Mutations in a nanobody against a DUF2384 protein

The target was a DUF2384 domain-containing protein from Gammaproteobacteria.

Target sequence: MTESRKYAPECPPNNIWTELKLPSEDAKVRAMVRTGFSVDLLTNIANIIGFRLALVARSIGIPSKTLARRRKHGLFNSEESGRIFCLIQVTDRVTSLFEGDRKSAGQWMQTSIPALGQKKPIEMLETTADTLAVLNLITRLEFGVHS

Starting nanobody, numbered sequentially along the chain: EVQLQASGGGLVQAGGSLRLSCAASGRTSSIRVMAWFRQAPGKEREFVTAIILGAAYTSYTDSVKGRFTISRDNAKNTVYLEMNSLKPEDTAVYYCATANSDRIRLLRSEDFYAYWGQGTQVTVSS

This is the structural model for those sequences.
Amino acid sequence: MTESRKYAPECPPNNIWTELKLPSEDAKVRAMVRTGFSVDLLTNIANIIGFRLALVARSIGIPSKTLARRRKHGLFNSEESGRIFCLIQVTDRVTSLFEGDRKSAGQWMQTSIPALGQKKPIEMLETTADTLAVLNLITRLEFGVHS
Amino acid sequence: EVQLQASGGGLVQAGGSLRLSCAASGRTSSIRVMAWFRQAPGKEREFVTAIILGAAYTSYTDSVKGRFTISRDNAKNTVYLEMNSLKPEDTAVYYCATANSDRIRLLRSEDFYAYWGQGTQVTVSS
């Protein structure tokens, strides 16, 4: 009987926080939300889940005029950046749910979900209440809580 | 007290397609997961795919990814397995099964599933 535990340091090749070059410390990320995220960050998130930037921006309540202004003049404001932070959390959790399969994660984000009232997760990112509903569903699927 | 009726099997040449269906009846309100398993001659039954109905979450065994698709009928307690690009090694009896819990880590375990259909034969000739 050979049960050996091979040493394997935690390597996060599918960790989107590292890929987005965000700090590991929560306090530093929260400070970035207050200062504001860049359009480049949002573009990188959109690429991870396979969506056009314009679609992702609309999904979190950023109108096209606002997006164009941010491209020219720097950073999203703190409210917009708060929604981007929630999008990063959802993207990370969905990607993990699909074991790093980004194509499947993106498809799921566009799928009507019965437990979410037939809404698509990509349509539930504008308000905190909707975003929490998506995150709570992912938690239930990971841990199988009694319905 | 769930009854499962699997159908749609048959004989097909390699590269062909089949669509299996699994209809659930009886006390269906508690069903959370519907899945397909298969058993080839001389082998143990193996997981093929599952859908967690309330989440539209699907999982596939690696050998069928990209070729098989599980889906559900929104109006009925019926799931389908669309099988494309079939290979002789897909030859098996295909069983549908249901579970009343939706824990992702248990989807591949036979013991997770409370109810099983009688199976439908799929034969893929070379």

All structures and effects here came from a predictive model, and binding was never measured.

1. The first mutant changed Tyr57 to Leu in CDR2. The tyrosine had rested on the target's Leu97 and Phe98 and hydrogen-bonded to the Leu97 backbone. Predicted binding improved, and this became the working design. Leucine lay against target Phe98 and Trp108, while Arg105 in CDR3 gained contact with target Glu99 and hydrogen bonds to the Ser96 and Leu97 backbone. These gains probably outweighed the lost bond.

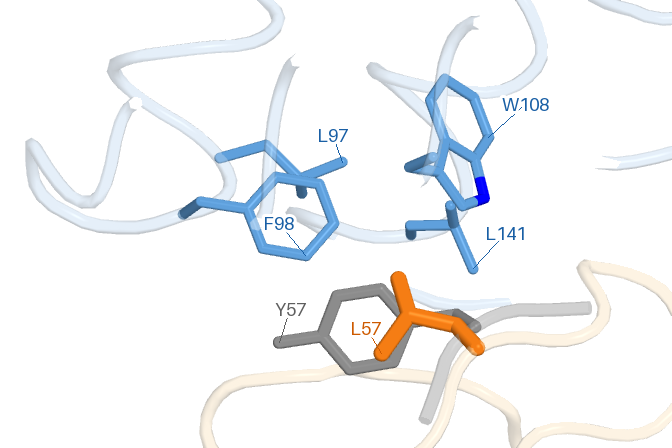
Tyr57 to Leu beside Leu97, Phe98 and Trp108, with the old side chain gray, the new one orange and target residues blue. These views use one predicted model apiece and draw its polar contacts as dashes; a bond that most other predictions lack is treated as absent in the text.

2. Ile52 to Val and Ala55 to Met in CDR2 were combined with Arg105 to Tyr. The first two had touched target Leu141, Ala55 also made a backbone hydrogen bond with target Trp108, and Arg105 held Ser96, Leu97 and Glu99. Computed binding went down sharply. The model could not place the nanobody reliably, leaving the cause unresolved.

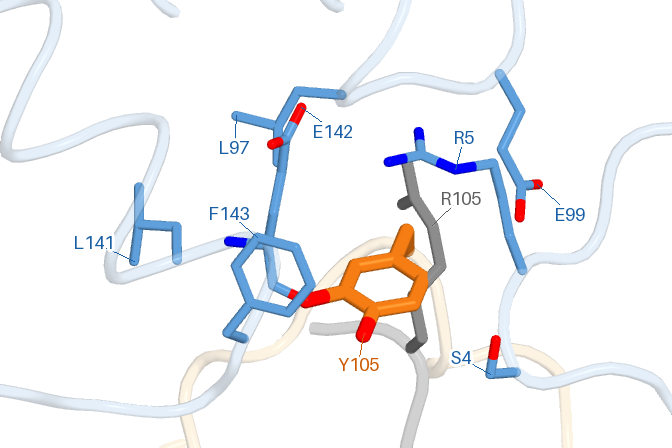
Arg105 to Tyr, with target Leu97, Glu99 and Glu142.

3. Gly54 to Arg in CDR2 came with Arg103 to Trp and Arg108 to Leu in CDR3. Gly54 had paired backbone to backbone with target Ala115, Arg103 lay along target residues 142 to 144, and Arg108 had no stable partner. The calculation strongly disfavored this mutant. Trp103 kept the old contacts, but Arg54 sat near the target's Arg140, and Arg105 lost its hold. Charge repulsion may have contributed.

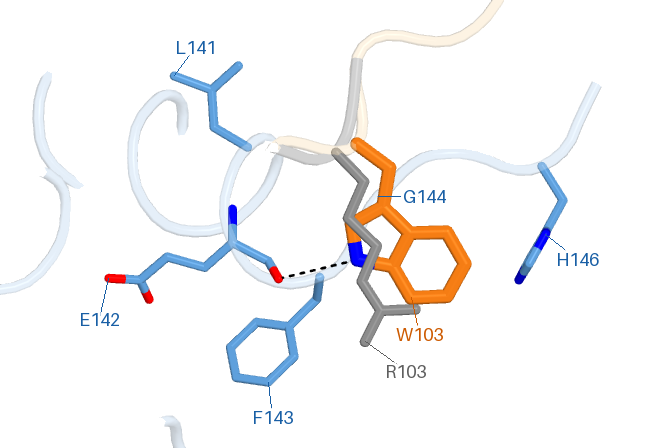
Arg103 to Trp, with target Glu142, Phe143 and Gly144.

4. Ala55 to Phe and Leu57 to Tyr enlarged the residues facing target Leu141 and the Phe98/Trp108 pair, respectively. Predicted binding was reduced. Phe55 reached target Leu137 and Tyr57 regained its hydrogen bond, but the nanobody shifted, and its Asp102 and Arg103 lost packing. The added bulk may have displaced CDR3.

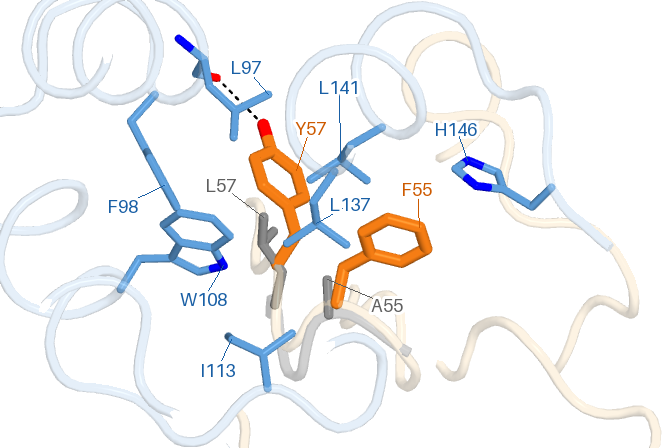
Ala55 to Phe and Leu57 to Tyr, with target Phe98, Trp108, Leu137 and Leu141.

5. Leu57 to Asn replaced the side chain on target Phe98 and Trp108, and Ser101 to Leu replaced a CDR3 residue that only grazed target Gly144 and Val145. Computed binding fell steeply. The nanobody docked differently, with Asn57 disengaged and Leu101 on target Phe98, Ser104, Gln107 and Trp108. That aromatic patch apparently attracted a hydrophobic side chain from another loop.

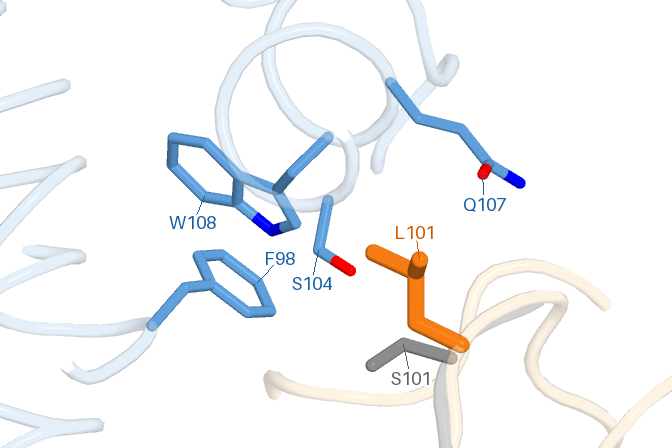
Ser101 to Leu among target Phe98, Ser104, Gln107 and Trp108, with the working design overlaid on the mutant's pose.

6. Asp102 to Leu altered a CDR3 residue that formed a salt bridge with target Arg140 and touched Leu141. The mutation was disfavored by the calculation. Leucine merely brushed target Arg140 and Gly144, so the lost charge pair was the likely cost.

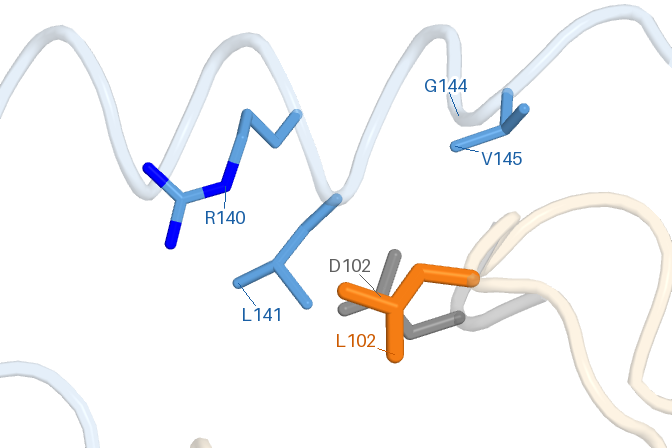
Asp102 to Leu, with target Arg140, Leu141 and Gly144.

7. Ser101 to Val, Arg103 to Leu and Ile104 to Arg all fell in CDR3. Ser101 had been marginal and Arg103 lay along target residues 142 to 144, while Ile104 touched target Leu97 and Leu141 and paired with the latter's backbone. Predicted binding was greatly reduced, and no dependable complex emerged. A charge between two leucines was a plausible, but not isolated, cause.

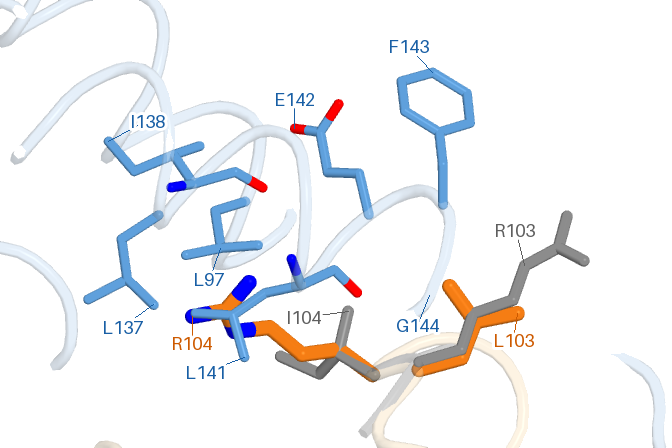
Arg103 to Leu and Ile104 to Arg, overlaid on the working design's pose near target Leu97, Leu141 and Phe143.

8. Leu57 to Asp changed only the residue resting on target Phe98 and Trp108. Computed binding dropped steeply, and the model found no convincing placement. Burying a carboxylate against aromatic rings would cost it its water with little in return.

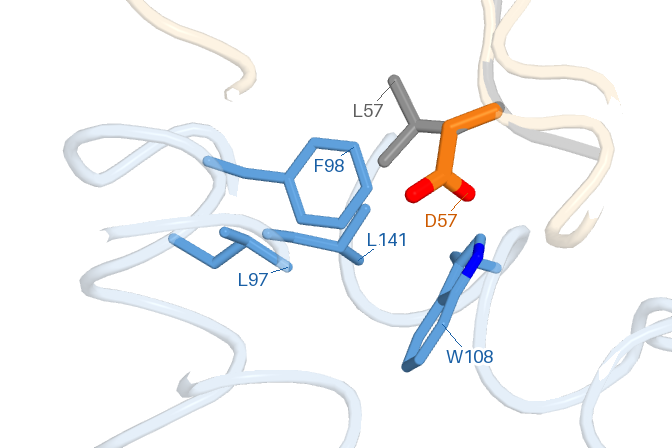
Leu57 to Asp, overlaid on the working design's pose beside target Phe98 and Trp108.

9. Leu57 to Tyr was tried with Ser101 to Ile and Asp102 to Ser. The old residues had faced target Phe98 and Trp108, Gly144 and Val145, and Arg140 and Leu141, respectively. Predicted binding was reduced. Tyr57 recovered its original contacts, but Ile101 found no partner, Ser102 could not form the salt bridge, and Arg105 lost its hydrogen bonds. Either loss could have mattered.

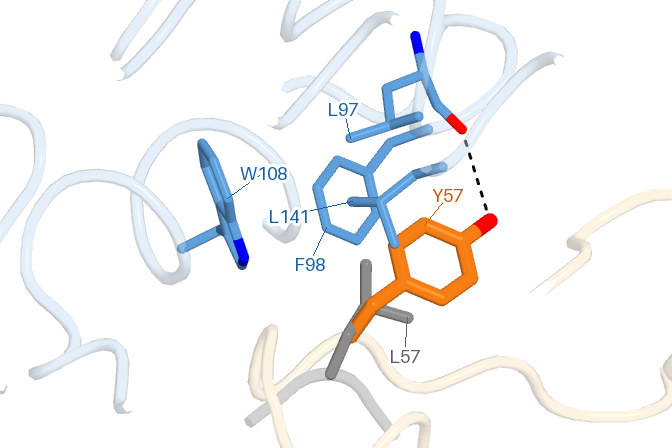
Leu57 to Tyr, with target Leu97, Phe98 and Trp108.

10. Ser59 to Ala changed a CDR2 residue with no lasting target contact. Predicted binding was essentially unchanged, and the working design stayed. Alanine made no contact either, suggesting that the hydroxyl did little.

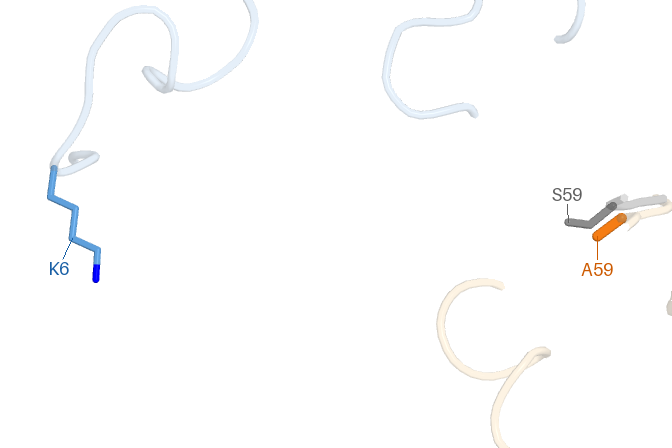
Ser59 to Ala, with target Lys6.

11. Leu57 to Arg, Ser59 to Arg and Arg108 to Tyr came together. Only Leu57 had steadily touched the target, at Phe98 and Trp108. The calculation heavily disfavored the mutant and gave no reliable arrangement. A charge at 57 was the natural suspect, given the aspartate result.

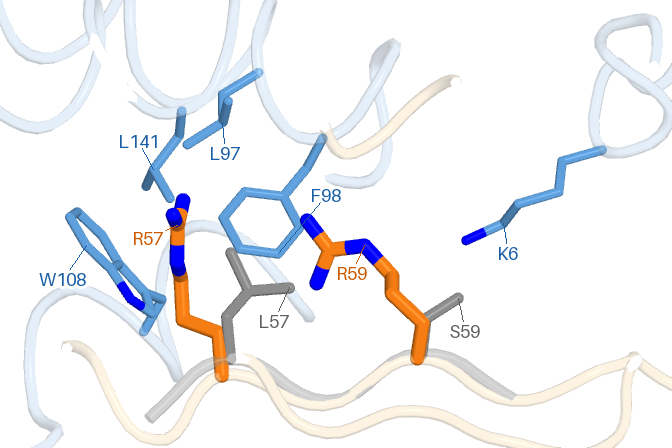
Leu57 to Arg and Ser59 to Arg, overlaid on the working design's pose near target Lys6, Phe98 and Trp108.

12. Arg103 to Lys, Ile104 to Leu and Arg105 to Asp changed the CDR3 stretch spanning target residues 141 to 144 and Ser96, Leu97 and Glu99. Computed binding went far down. Lys103 preserved its predecessor's contacts, but Leu104 no longer packed against target Leu141, and Asp105 disengaged. Poorer hydrophobic fit and an acid near target Glu99 may both have hurt.

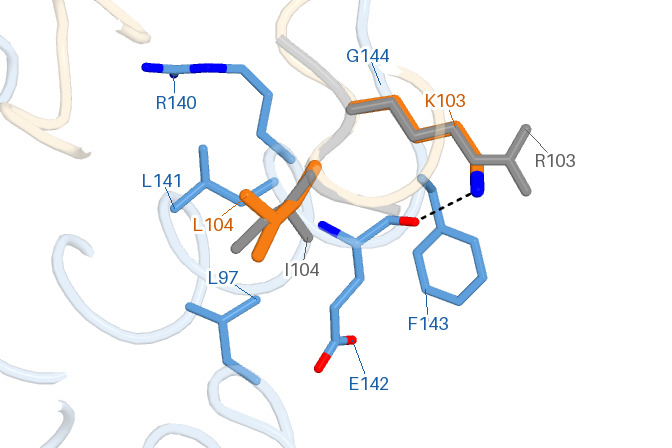
Arg103 to Lys and Ile104 to Leu, with target Leu97, Leu141 and Glu142.

13. Ile52 to Trp, Leu57 to Ile and Ile104 to Leu reshaped three side chains that covered the target's Leu97, Phe98, Trp108 and Leu141. Predicted binding was much reduced, with no trustworthy pose. All three remained hydrophobic, so shape probably mattered, perhaps especially the bulk at 52.

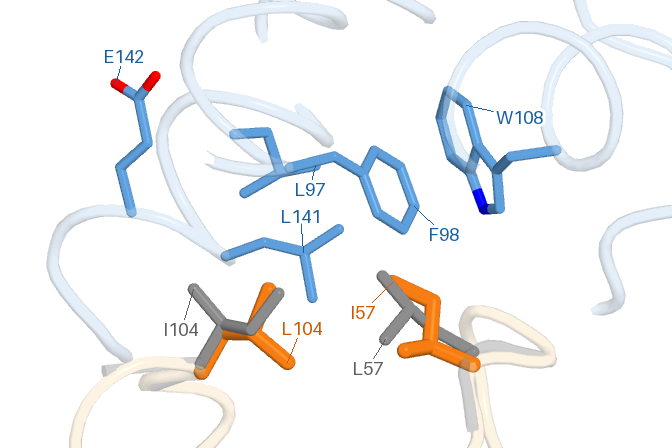
Leu57 to Ile and Ile104 to Leu, with target Leu97, Phe98, Trp108 and Leu141.

14. Gly54 to Phe was paired with Ile104 to Val. Glycine had offered only its backbone bond to target Ala115, and isoleucine sat on target Leu97 and Leu141. Computed binding went up, making this the working design. Phe54 kept the bond and spread over target Ala115, Leu137, Arg140 and Leu141, while Val104 retained the isoleucine's contacts. The nanobody's Ser30 also reached target Ser147, and framework Lys65 formed a salt bridge with target Asp101. The ring's new packing seemed the likeliest gain, although neither mutation was tested alone.

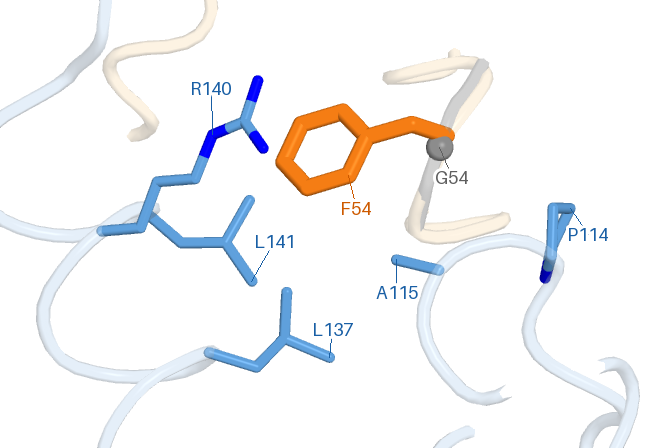
Gly54 to Phe, with target Ala115, Leu137, Arg140 and Leu141.

15. Ser101 to Pro and Arg105 to Asn followed. Ser101 now touched target His146, while Arg105 bonded to the target's Ser96 backbone and formed a salt bridge with Glu99. The pair was disfavored by the calculation. Neither replacement held the target, and the nanobody's Ser30, Arg32 and Asn100 lost target Ser147. Proline may have bent the loop, and asparagine lacked arginine's reach and charge.

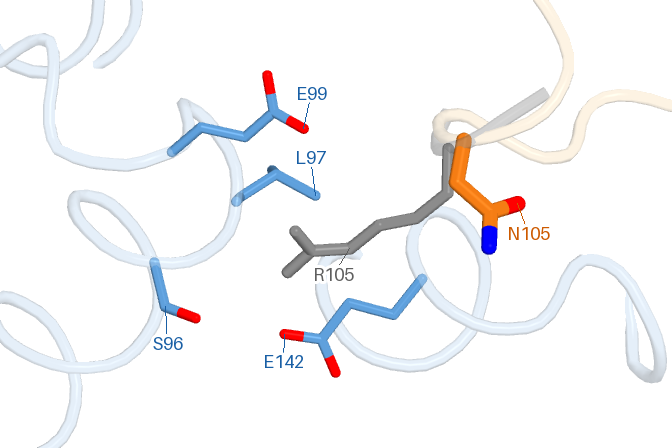
Arg105 to Asn, with target Ser96, Leu97 and Glu99.

16. Leu57 to Tyr joined Thr58 to Phe in CDR2 and Leu106 to Gly in CDR3. Leu57 had covered target Leu97, Phe98 and Trp108, Thr58 just grazed Phe98, and Leu106 had no steady partner. Predicted binding improved, and all three were carried forward. Phe58 settled on target Phe98, Ser104, Gln107 and Trp108, the patch Leu101 had found earlier. Tyr57 bonded to the target's Leu97 backbone and touched Leu97, Phe98 and Leu141, while Gly106 made no contact. Tyrosine may have worked here because Phe58 took over covering Trp108, though no mutation was isolated.

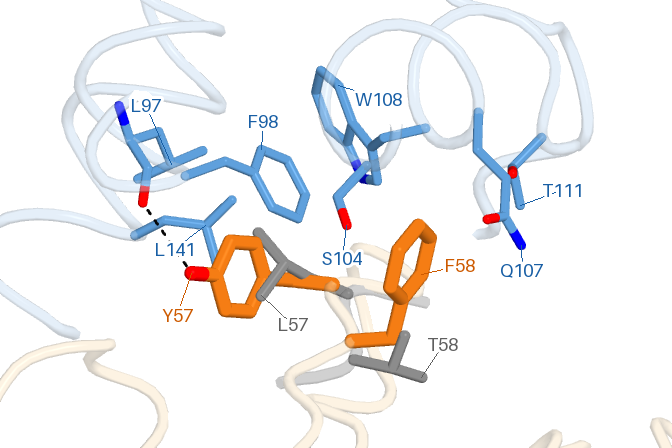
Leu57 to Tyr and Thr58 to Phe, with target Leu97, Phe98, Gln107 and Trp108.

17. Tyr57 to Asn replaced the ring lying on target Leu97, Phe98 and Leu141, along with its hydroxyl. Computed binding went down sharply. Asparagine only skimmed those residues and Trp108, and was probably too short and polar to fill the space.

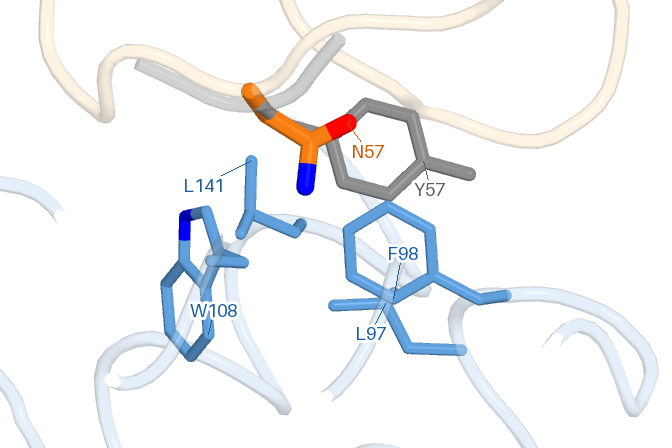
Tyr57 to Asn, with target Leu97, Phe98 and Leu141.

18. Ala55 to Met lengthened a residue that touched target Leu137 and Leu141 and made a backbone hydrogen bond with Trp108. The calculation strongly disfavored it. Methionine kept those contacts and reached target Arg140, but the nanobody's Phe54 lost its packing on Ala115, Leu137 and Arg140. The two neighbors apparently competed for space.

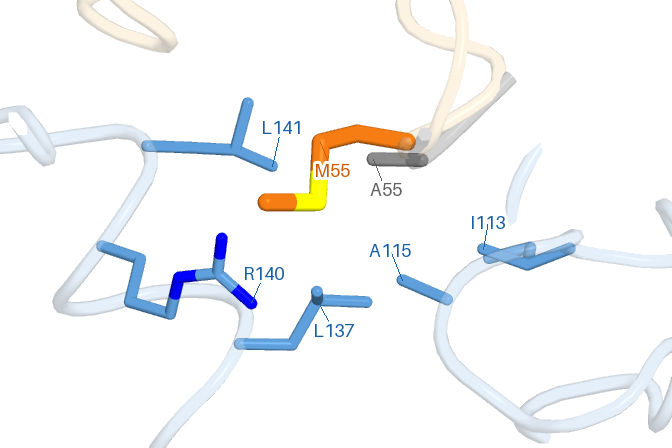
Ala55 to Met, with target Ala115, Leu137, Arg140 and Leu141.

Mutant 16 was the best overall, with a confidently modelled interface and far better predicted binding than the start. Its net mutations were Gly54 to Phe, Thr58 to Phe, Ile104 to Val and Leu106 to Gly.

Final sequence: EVQLQASGGGLVQAGGSLRLSCAASGRTSSIRVMAWFRQAPGKEREFVTAIILFAAYFSYTDSVKGRFTISRDNAKNTVYLEMNSLKPEDTAVYYCATANSDRVRGLRSEDFYAYWGQGTQVTVSS

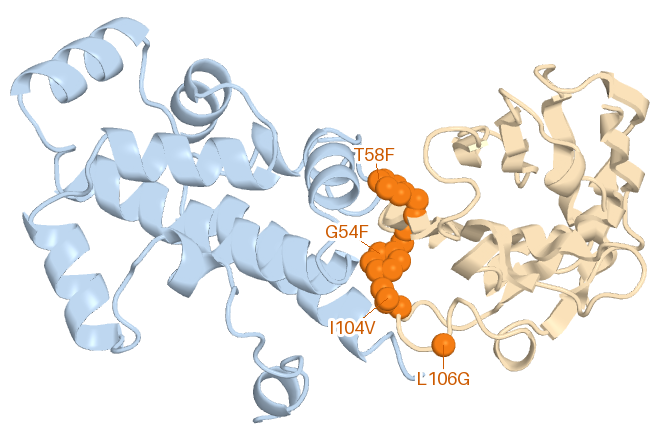
The final complex, with the target pale blue, the nanobody pale orange and side chains differing from the start as orange spheres.

The predictions favored hydrophobic cover of the target's Leu97, Phe98, Trp108, Leu137 and Leu141, supplied mostly by CDR2. That meant aromatic rings at nanobody positions 54 and 58, a small alanine at 55, and leucine or, alongside Phe58, tyrosine at 57. Ile52 and a branched Ile or Val at 104 closed over target Leu141, and backbone hydrogen bonds from 54, 55 and 104 anchored the loops. At the rim, the favored design paired nanobody Asp102 with target Arg140, and Lys65 with target Asp101.

The calculation disfavored charged or small polar residues at 57, bulk at 55 and loss of the acid at 102. Mutants with arginine at 54 or 104, or with Ile52 or Arg105 replaced, also fared poorly, though always with other mutations present.